# Substitutions in a minibinder against a Streptomyces HK97 gp10 family protein

## The starting design

The target is an HK97 gp10 family phage protein from Streptomyces, possibly a single domain of it, and the binder is a 79-residue minibinder. All structures and outcomes here are computed rather than measured, with each sequence change judged by how a structure prediction model scores the interface.

Target sequence: MALTSYPAGGAKRVLAAVEKSLQDCPSVVYKTVLGNSLHAKLSLGEPLEPGDESLRVNMGFSSKGIDNHTAYGLVRIGDVLAVFKFNETFGSTLPKQKKAALMPVLPEYLVARQVKKVEAALQAASTS

Starting binder: NDDDPIELFLFEGVSAYVIVKEDYTIVIVIVGRKVYIIIVPKGYELIIRIRLGDDDSIRVDVSFGDKRYVFIKYLFDLN

Predicted starting complex, target first:
Amino acid sequence: MALTSYPAGGAKRVLAAVEKSLQDCPSVVYKTVLGNSLHAKLSLGEPLEPGDESLRVNMGFSSKGIDNHTAYGLVRIGDVLAVFKFNETFGSTLPKQKKAALMPVLPEYLVARQVKKVEAALQAASTS
Amino acid sequence: NDDDPIELFLFEGVSAYVIVKEDYTIVIVIVGRKVYIIIVPKGYELIIRIRLGDDDSIRVDVSFGDKRYVFIKYLFDLN
Repeated sequence: MALTSYPAGGAKRVLAAVEKSLQDCPSVVYKTVLGNSLHAKLSLGEPLEPGDESLRVNMGFSSKGIDNHTAYGLVRIGDVLAVFKFNETFGSTLPKQKKAALMPVLPEYLVARQVKKVEAALQAASTS
Repeated sequence: NDDDPIELFLFEGVSAYVIVKEDYTIVIVIVGRKVYIIIVPKGYELIIRIRLGDDDSIRVDVSFGDKRYVFIKYLFDLN
């Protein structure tokens, strides 16, 4: 879980921008650490329940016989944005049924527990 | 086959890459400052799974055939 604190209204604007970008263009070309370009497909999933608002983002690409999939959770808690990330990588020739069983999914219970830790930390900071 | 590494994951001091060769795949797992290299022969079903654990860890599971490698980074430990 990665945490970023924003000025008032910033975290909400970031989520809105991400959602709009994925609705408008569900793909991205990005460069790897070594400068190679990858074409990733992105999609929105069902929102997570924990926090004030959230997005599920699925990202996938295929390259050189490898399928790579990432499940992102972006959860706003006030002016804090929490990012969760699961990944699954496997051979592109795996049967479709096996691929479906391997697709990464962020579990609600784990996200909820981490969100509670953030909420507790924010409460402690406001009373210290 | 001048294959550049394919970035699979980069998050919270954990990263994973593959280099695909004609007869094998090189899996590179980096946990903090430690680098692990796994050679996967052609013909094996390679599966890499990266999850947040219940103990505030990031767990990297690399498997092929009857081999399984697990790498763990605790989020309070940046080594």

The binder meets the target mainly through two strands. On its first strand, Leu8 and Leu10 make backbone hydrogen bonds to the target's Asn68, Asn87 and Lys85. On its fifth, Ile48 and Ile50 pair backbone to backbone with the target's Thr89 and Asn87. Salt bridges join binder Arg49 and Arg51 to target Glu88, and binder Asp54 and Asp56 to the target's helical Arg113 and Lys117.

Each trial is made on the reference, the best design so far, and compared with it.

## Trial 1: Leu10 to Lys

Binder Leu10, on the first strand, hydrogen-bonds through its backbone to target Lys85. With Lys here the design scores above the starting one and becomes the reference.

The backbone bond persists, and the new side chain adds no contact. Binder Asp4 gains hydrogen bonds to target Thr32 and Leu34, while a few packing contacts nearby disappear. Lysine may suit an exposed position better, but its contacts do not explain the gain.

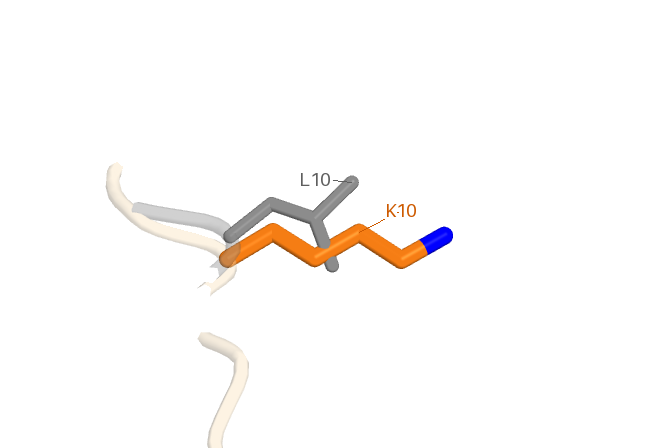
Binder Leu10 to Lys, with the old side chain gray and the new one orange; target residues are blue in close-ups, but none is near enough to appear here. In every panel, a dashed line is a polar contact in that particular model; the text counts only contacts that most of the models share.

## Trial 2: Val20 to Ile and Ile47 to Thr

Binder Val20, on the second strand, rests against target Lys64, and Ile47, on the fifth, against target Leu102. Together the substitutions are predicted to be harmless but no improvement, so neither is kept.

Ile20 reaches target Ile66 as well as Lys64, whereas Thr47 only grazes its neighbours. A small gain may offset a small loss, or neither change may matter much.

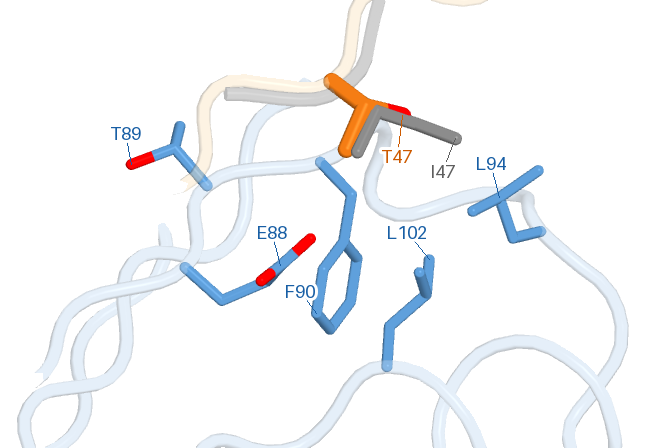
Binder Ile47 to Thr, with target Glu88, Thr89, Phe90, Leu94 and Leu102.

## Trial 3: Arg49 to Tyr and Asp54 to Gln

Both binder residues form salt bridges: Arg49 from the fifth strand to target Glu88, and Asp54 from a loop to target Arg113. The variant scores far below the reference and is dropped.

The model cannot place it reliably on the target. Removing two complementary charges is a plausible cause, though this trial cannot divide the blame.

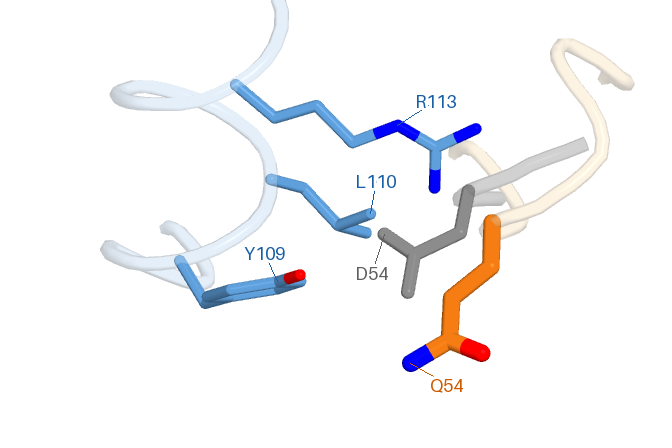
Binder Asp54 to Gln, with target Tyr109, Leu110 and Arg113.

## Trial 4: Arg49 to Tyr

Now only binder Arg49 changes, the residue that both lies against target Glu88 and pairs with its charge. By the score, the result is far inferior, and Arg stays.

Again no dependable complex emerges. This substitution suffices for the damage, probably because tyrosine cannot replace the salt bridge. The effect of Gln54 alone remains unknown.

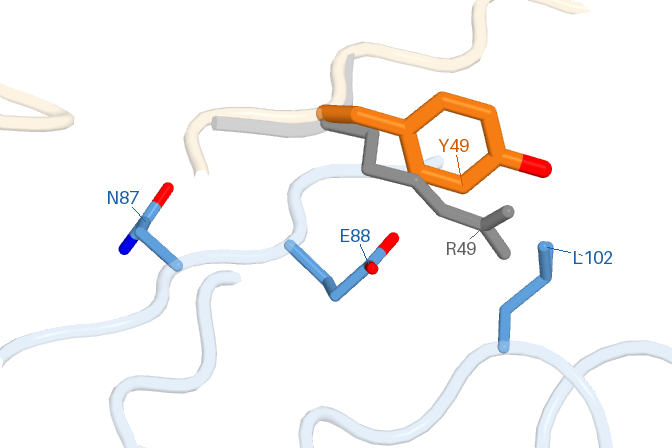
Binder Arg49 to Tyr, with target Asn87, Glu88 and Leu102.

## Trial 5: Ile38 to Val and Ile47 to Asp

Binder Ile38, on the fourth strand, has no consistent contact with the target, while Ile47 touches target Leu102. The pair scores far above the reference, and both substitutions are carried forward.

Val38 also makes no lasting contact, and Asp47 sits near target Glu88, a normally unfavorable meeting of like charges. Elsewhere, binder Leu8 gains packing against target Asn68, and binder Arg51 gains contact with target Pro104 and a hydrogen bond to the Asn87 backbone. The binder may be seated better overall, but neither substitution can be credited alone.

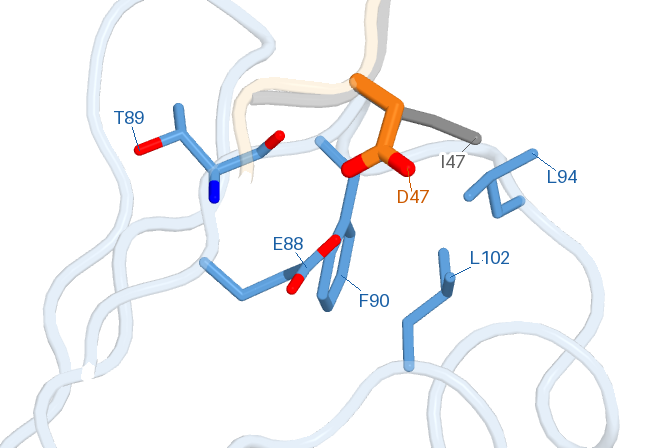
Binder Ile47 to Asp, with target Glu88, Thr89, Phe90, Leu94 and Leu102.

## Trial 6: Ile48 to Ala and Phe76 to Leu

Binder Ile48 meets target Thr89 with both backbone and side chain; Phe76, in a binder loop, has no regular target contact. The combination is predicted to be harmful and is set aside.

Ala48 retains the backbone bond but loses the packing, and Leu76 forms no steady contact. Binder Leu8 loses its packing on target Asn68, although binder Leu52 reaches target Gln114. Alanine's smaller size and weaker preference for strands could explain the decline, but Leu76 may contribute.

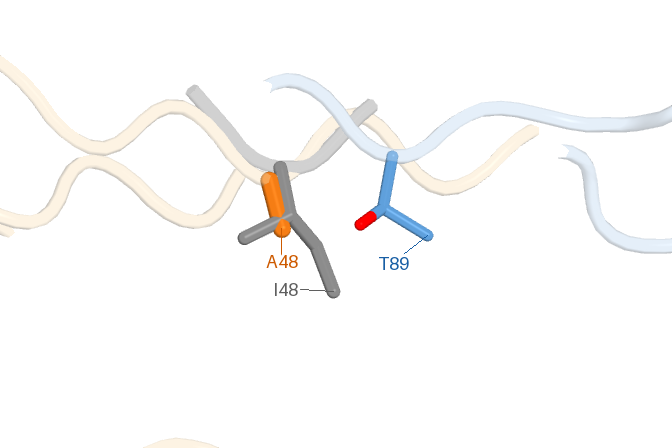
Binder Ile48 to Ala, with target Thr89.

## Trial 7: Asp3 to Leu

Asp3, in the binder's N-terminal loop, only brushes target Leu34. The Leu variant falls far below the reference in score and is not kept.

Its placement on the target is uncertain. So faint an original contact does not explain the drop; perhaps the loop needs a polar residue here.

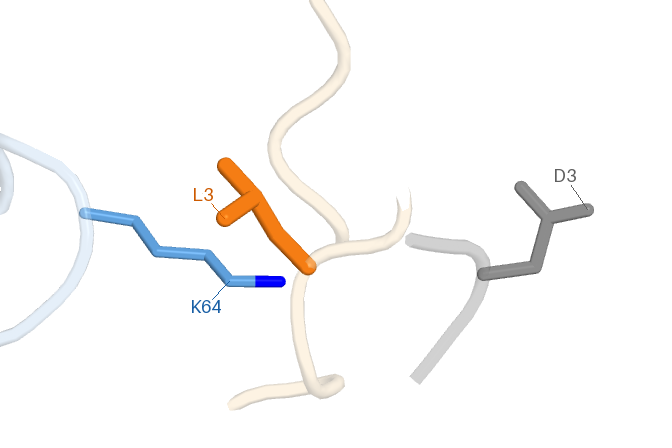
Binder Asp3 to Leu, overlaid on the reference pose, with target Lys64.

## Trial 8: Tyr17 to Phe and Arg49 to Glu

Binder Tyr17, on the second strand, lies against target Val33, and Arg49 forms its salt bridge with target Glu88. The prediction for this pair is strongly harmful, leaving the reference unchanged.

No reliable arrangement is found. Glu49 would turn attraction to target Glu88 into repulsion, consistent with the earlier Tyr49 result. Whether losing the Tyr17 hydroxyl matters is unresolved.

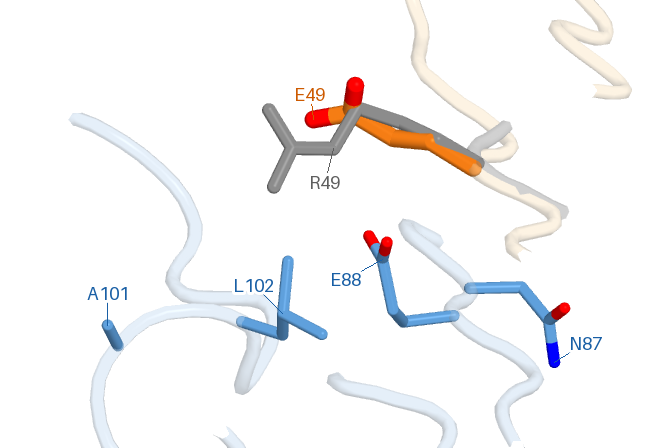
Binder Arg49 to Glu, overlaid on the reference pose, with target Asn87, Glu88, Ala101 and Leu102.

## Trial 9: Leu8 to Gln

Binder Leu8 makes backbone hydrogen bonds to target Asn68 and Asn87 and fits against Asn68 and Thr89. Gln is far inferior by the score and is discarded.

The model no longer settles on a complex. Glutamine could offer the same backbone bonds, so the likelier loss is leucine's nonpolar packing.

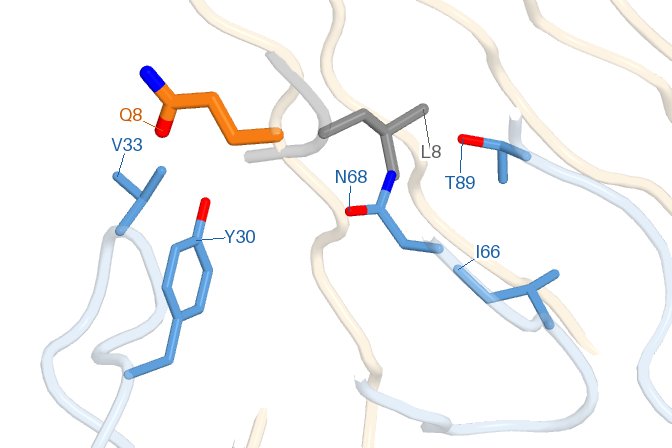
Binder Leu8 to Gln, overlaid on the reference pose, with target Tyr30, Val33, Ile66, Asn68 and Thr89.

## Trial 10: Val20 to Arg

Binder Val20 contacts Lys64 in a target loop. With Arg, the design scores far below the reference, so Val remains.

The docking becomes unreliable. Ile was tolerated here alongside Thr47, which suggests that arginine's length, or its positive charge beside the target lysine, is the problem.

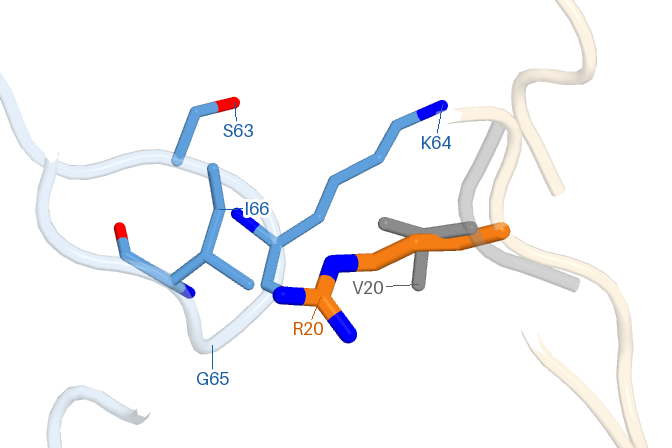
Binder Val20 to Arg, overlaid on the reference pose, with target Ser63, Lys64, Gly65 and Ile66.

## Trial 11: Ile50 to Asn

Binder Ile50 pairs with the backbone of target Asn87 and also packs against that residue. The substitution is predicted to be very harmful and is left behind.

The variant has no well-defined position on the target. Beta-branched isoleucine favors strands and asparagine does not, so the pairing itself may be undermined.

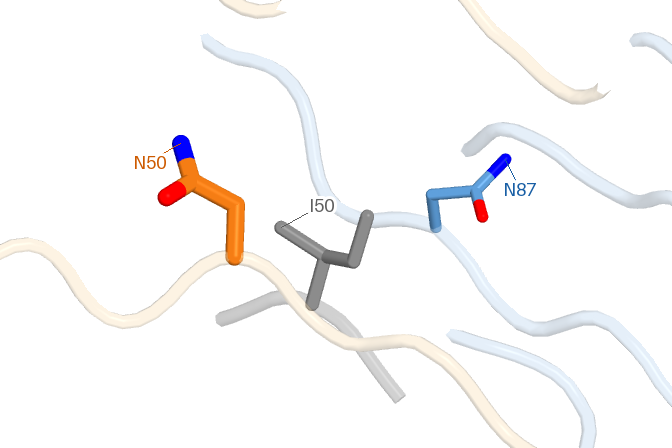
Binder Ile50 to Asn, overlaid on the reference pose, with target Asn87.

## Trial 12: Leu8 to Asn

This trial returns to binder Leu8, nestled against target Asn68 and Thr89. Asn scores far below Leu, which is retained.

As with Gln, the model finds no convincing fit. Two amides of different length fare alike, pointing to a need for a hydrophobic side chain.

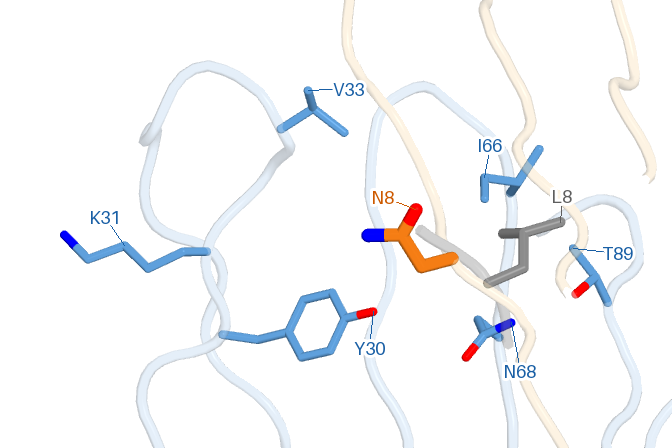
Binder Leu8 to Asn, overlaid on the reference pose, with target Tyr30, Lys31, Val33, Ile66, Asn68 and Thr89.

## Trial 13: Glu7 to Leu

Glu7, on the binder's first strand, makes a backbone hydrogen bond to target Tyr30. The score rates the Leu variant far inferior, and the reference stands.

The predicted complex is too uncertain to interpret. Leucine could make the same backbone bond, so that contact does not account for the result.

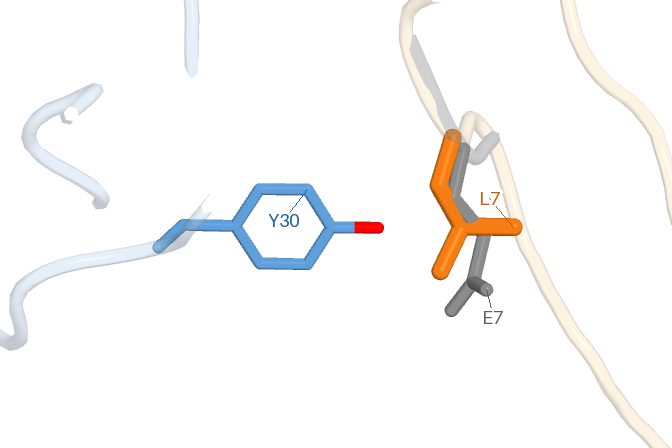
Binder Glu7 to Leu, overlaid on the reference pose, with target Tyr30.

## Trial 14: Pro5 to Ser

Pro5, in the loop before the binder's first strand, packs against target Val33 and shares a backbone hydrogen bond with it. Ser is predicted to do substantial harm and is not adopted.

No trustworthy pose results. Proline's ring probably both stiffens the loop and supplies a nonpolar surface for the target valine; serine does neither.

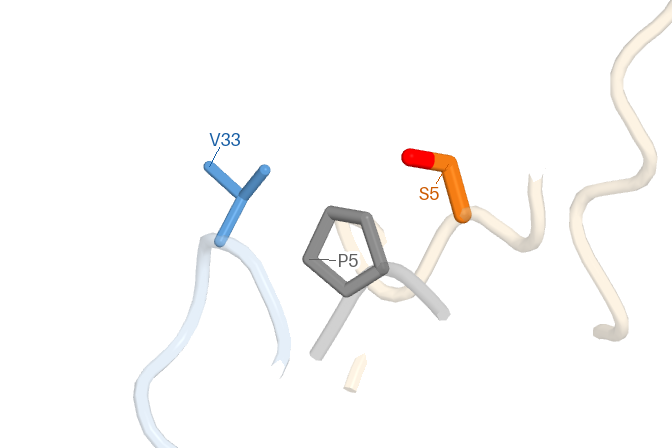
Binder Pro5 to Ser, with target Val33.

## Trial 15: Glu12 to His

Binder Glu12, in the loop after the first strand, touches target Met1 and Ala2. The His design scores far below the reference and goes no further.

Its orientation on the target is unresolved. Glutamate's charge may suit the target's N-terminus, though the reference shows only packing there.

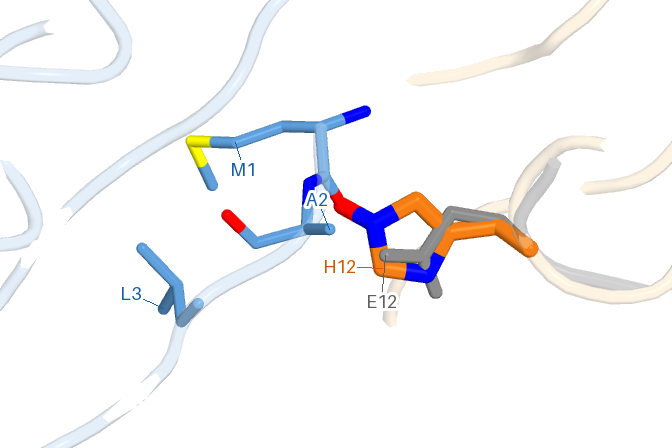
Binder Glu12 to His, with target Met1, Ala2 and Leu3.

## Trial 16: Phe9 to Tyr

Binder Phe9, on the first strand, lies across target Lys85 and Asn87. Tyr is superior by the score, and this design becomes the reference.

Tyr9 preserves both contacts and adds a hydrogen bond to the backbone of target Lys85. Binder Leu52 also gains contacts with target Phe84 and Gln114. The hydroxyl likely helps by finding a polar partner without sacrificing the ring's packing.

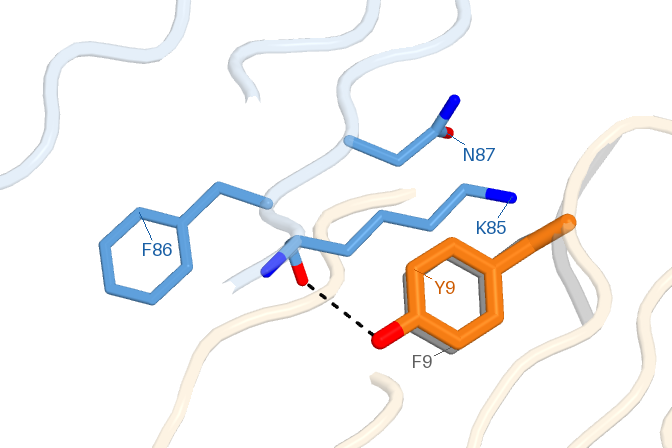
Binder Phe9 to Tyr, with target Lys85, Phe86 and Asn87.

## The final design

The best design carries Phe9 to Tyr, Leu10 to Lys, Ile38 to Val and Ile47 to Asp. It scores far above the start, with a confidently predicted interface.

Final binder: NDDDPIELYKFEGVSAYVIVKEDYTIVIVIVGRKVYIVIVPKGYELDIRIRLGDDDSIRVDVSFGDKRYVFIKYLFDLN

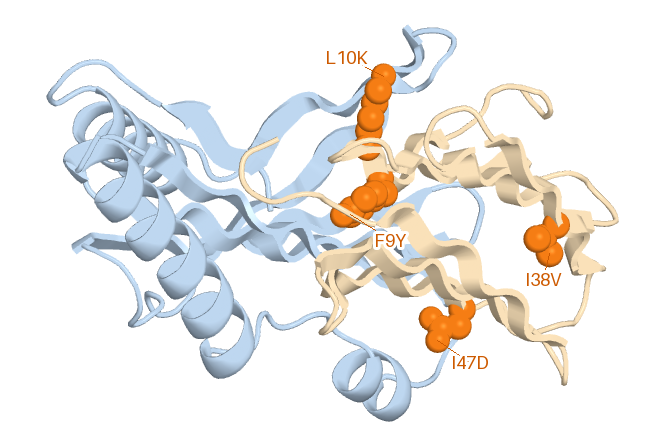
The final complex, with the target pale blue, the binder pale orange and side chains that differ from the start as orange spheres.

## What this target wants from a binder

The predictions favor two binder strands hydrogen-bonded along the target's Lys85 to Thr89 stretch. On the first, they favor hydrophobic Leu8, Tyr9 with its ring and hydroxyl, and Lys over Leu at position 10. On the fifth, they favor strand-forming Ile50, probably Ile48, and positively charged Arg49 facing target Glu88. Val38 and Asp47 are supported only as a pair.

Around this core, the predictions favor keeping binder Asp3, Pro5, Glu7 and Glu12, and a compact hydrophobic residue at position 20. Binder Phe11, Arg51, Leu52, Asp54 and Asp56 also carry modelled contacts, but none is tested alone.

The changes to avoid, according to the predictions, are polar amides at binder positions 8 and 50, loss of the positive charge at 49, and arginine beside target Lys64. Even lightly contacting loop residues deserve caution, since replacing one can cost the whole predicted interface.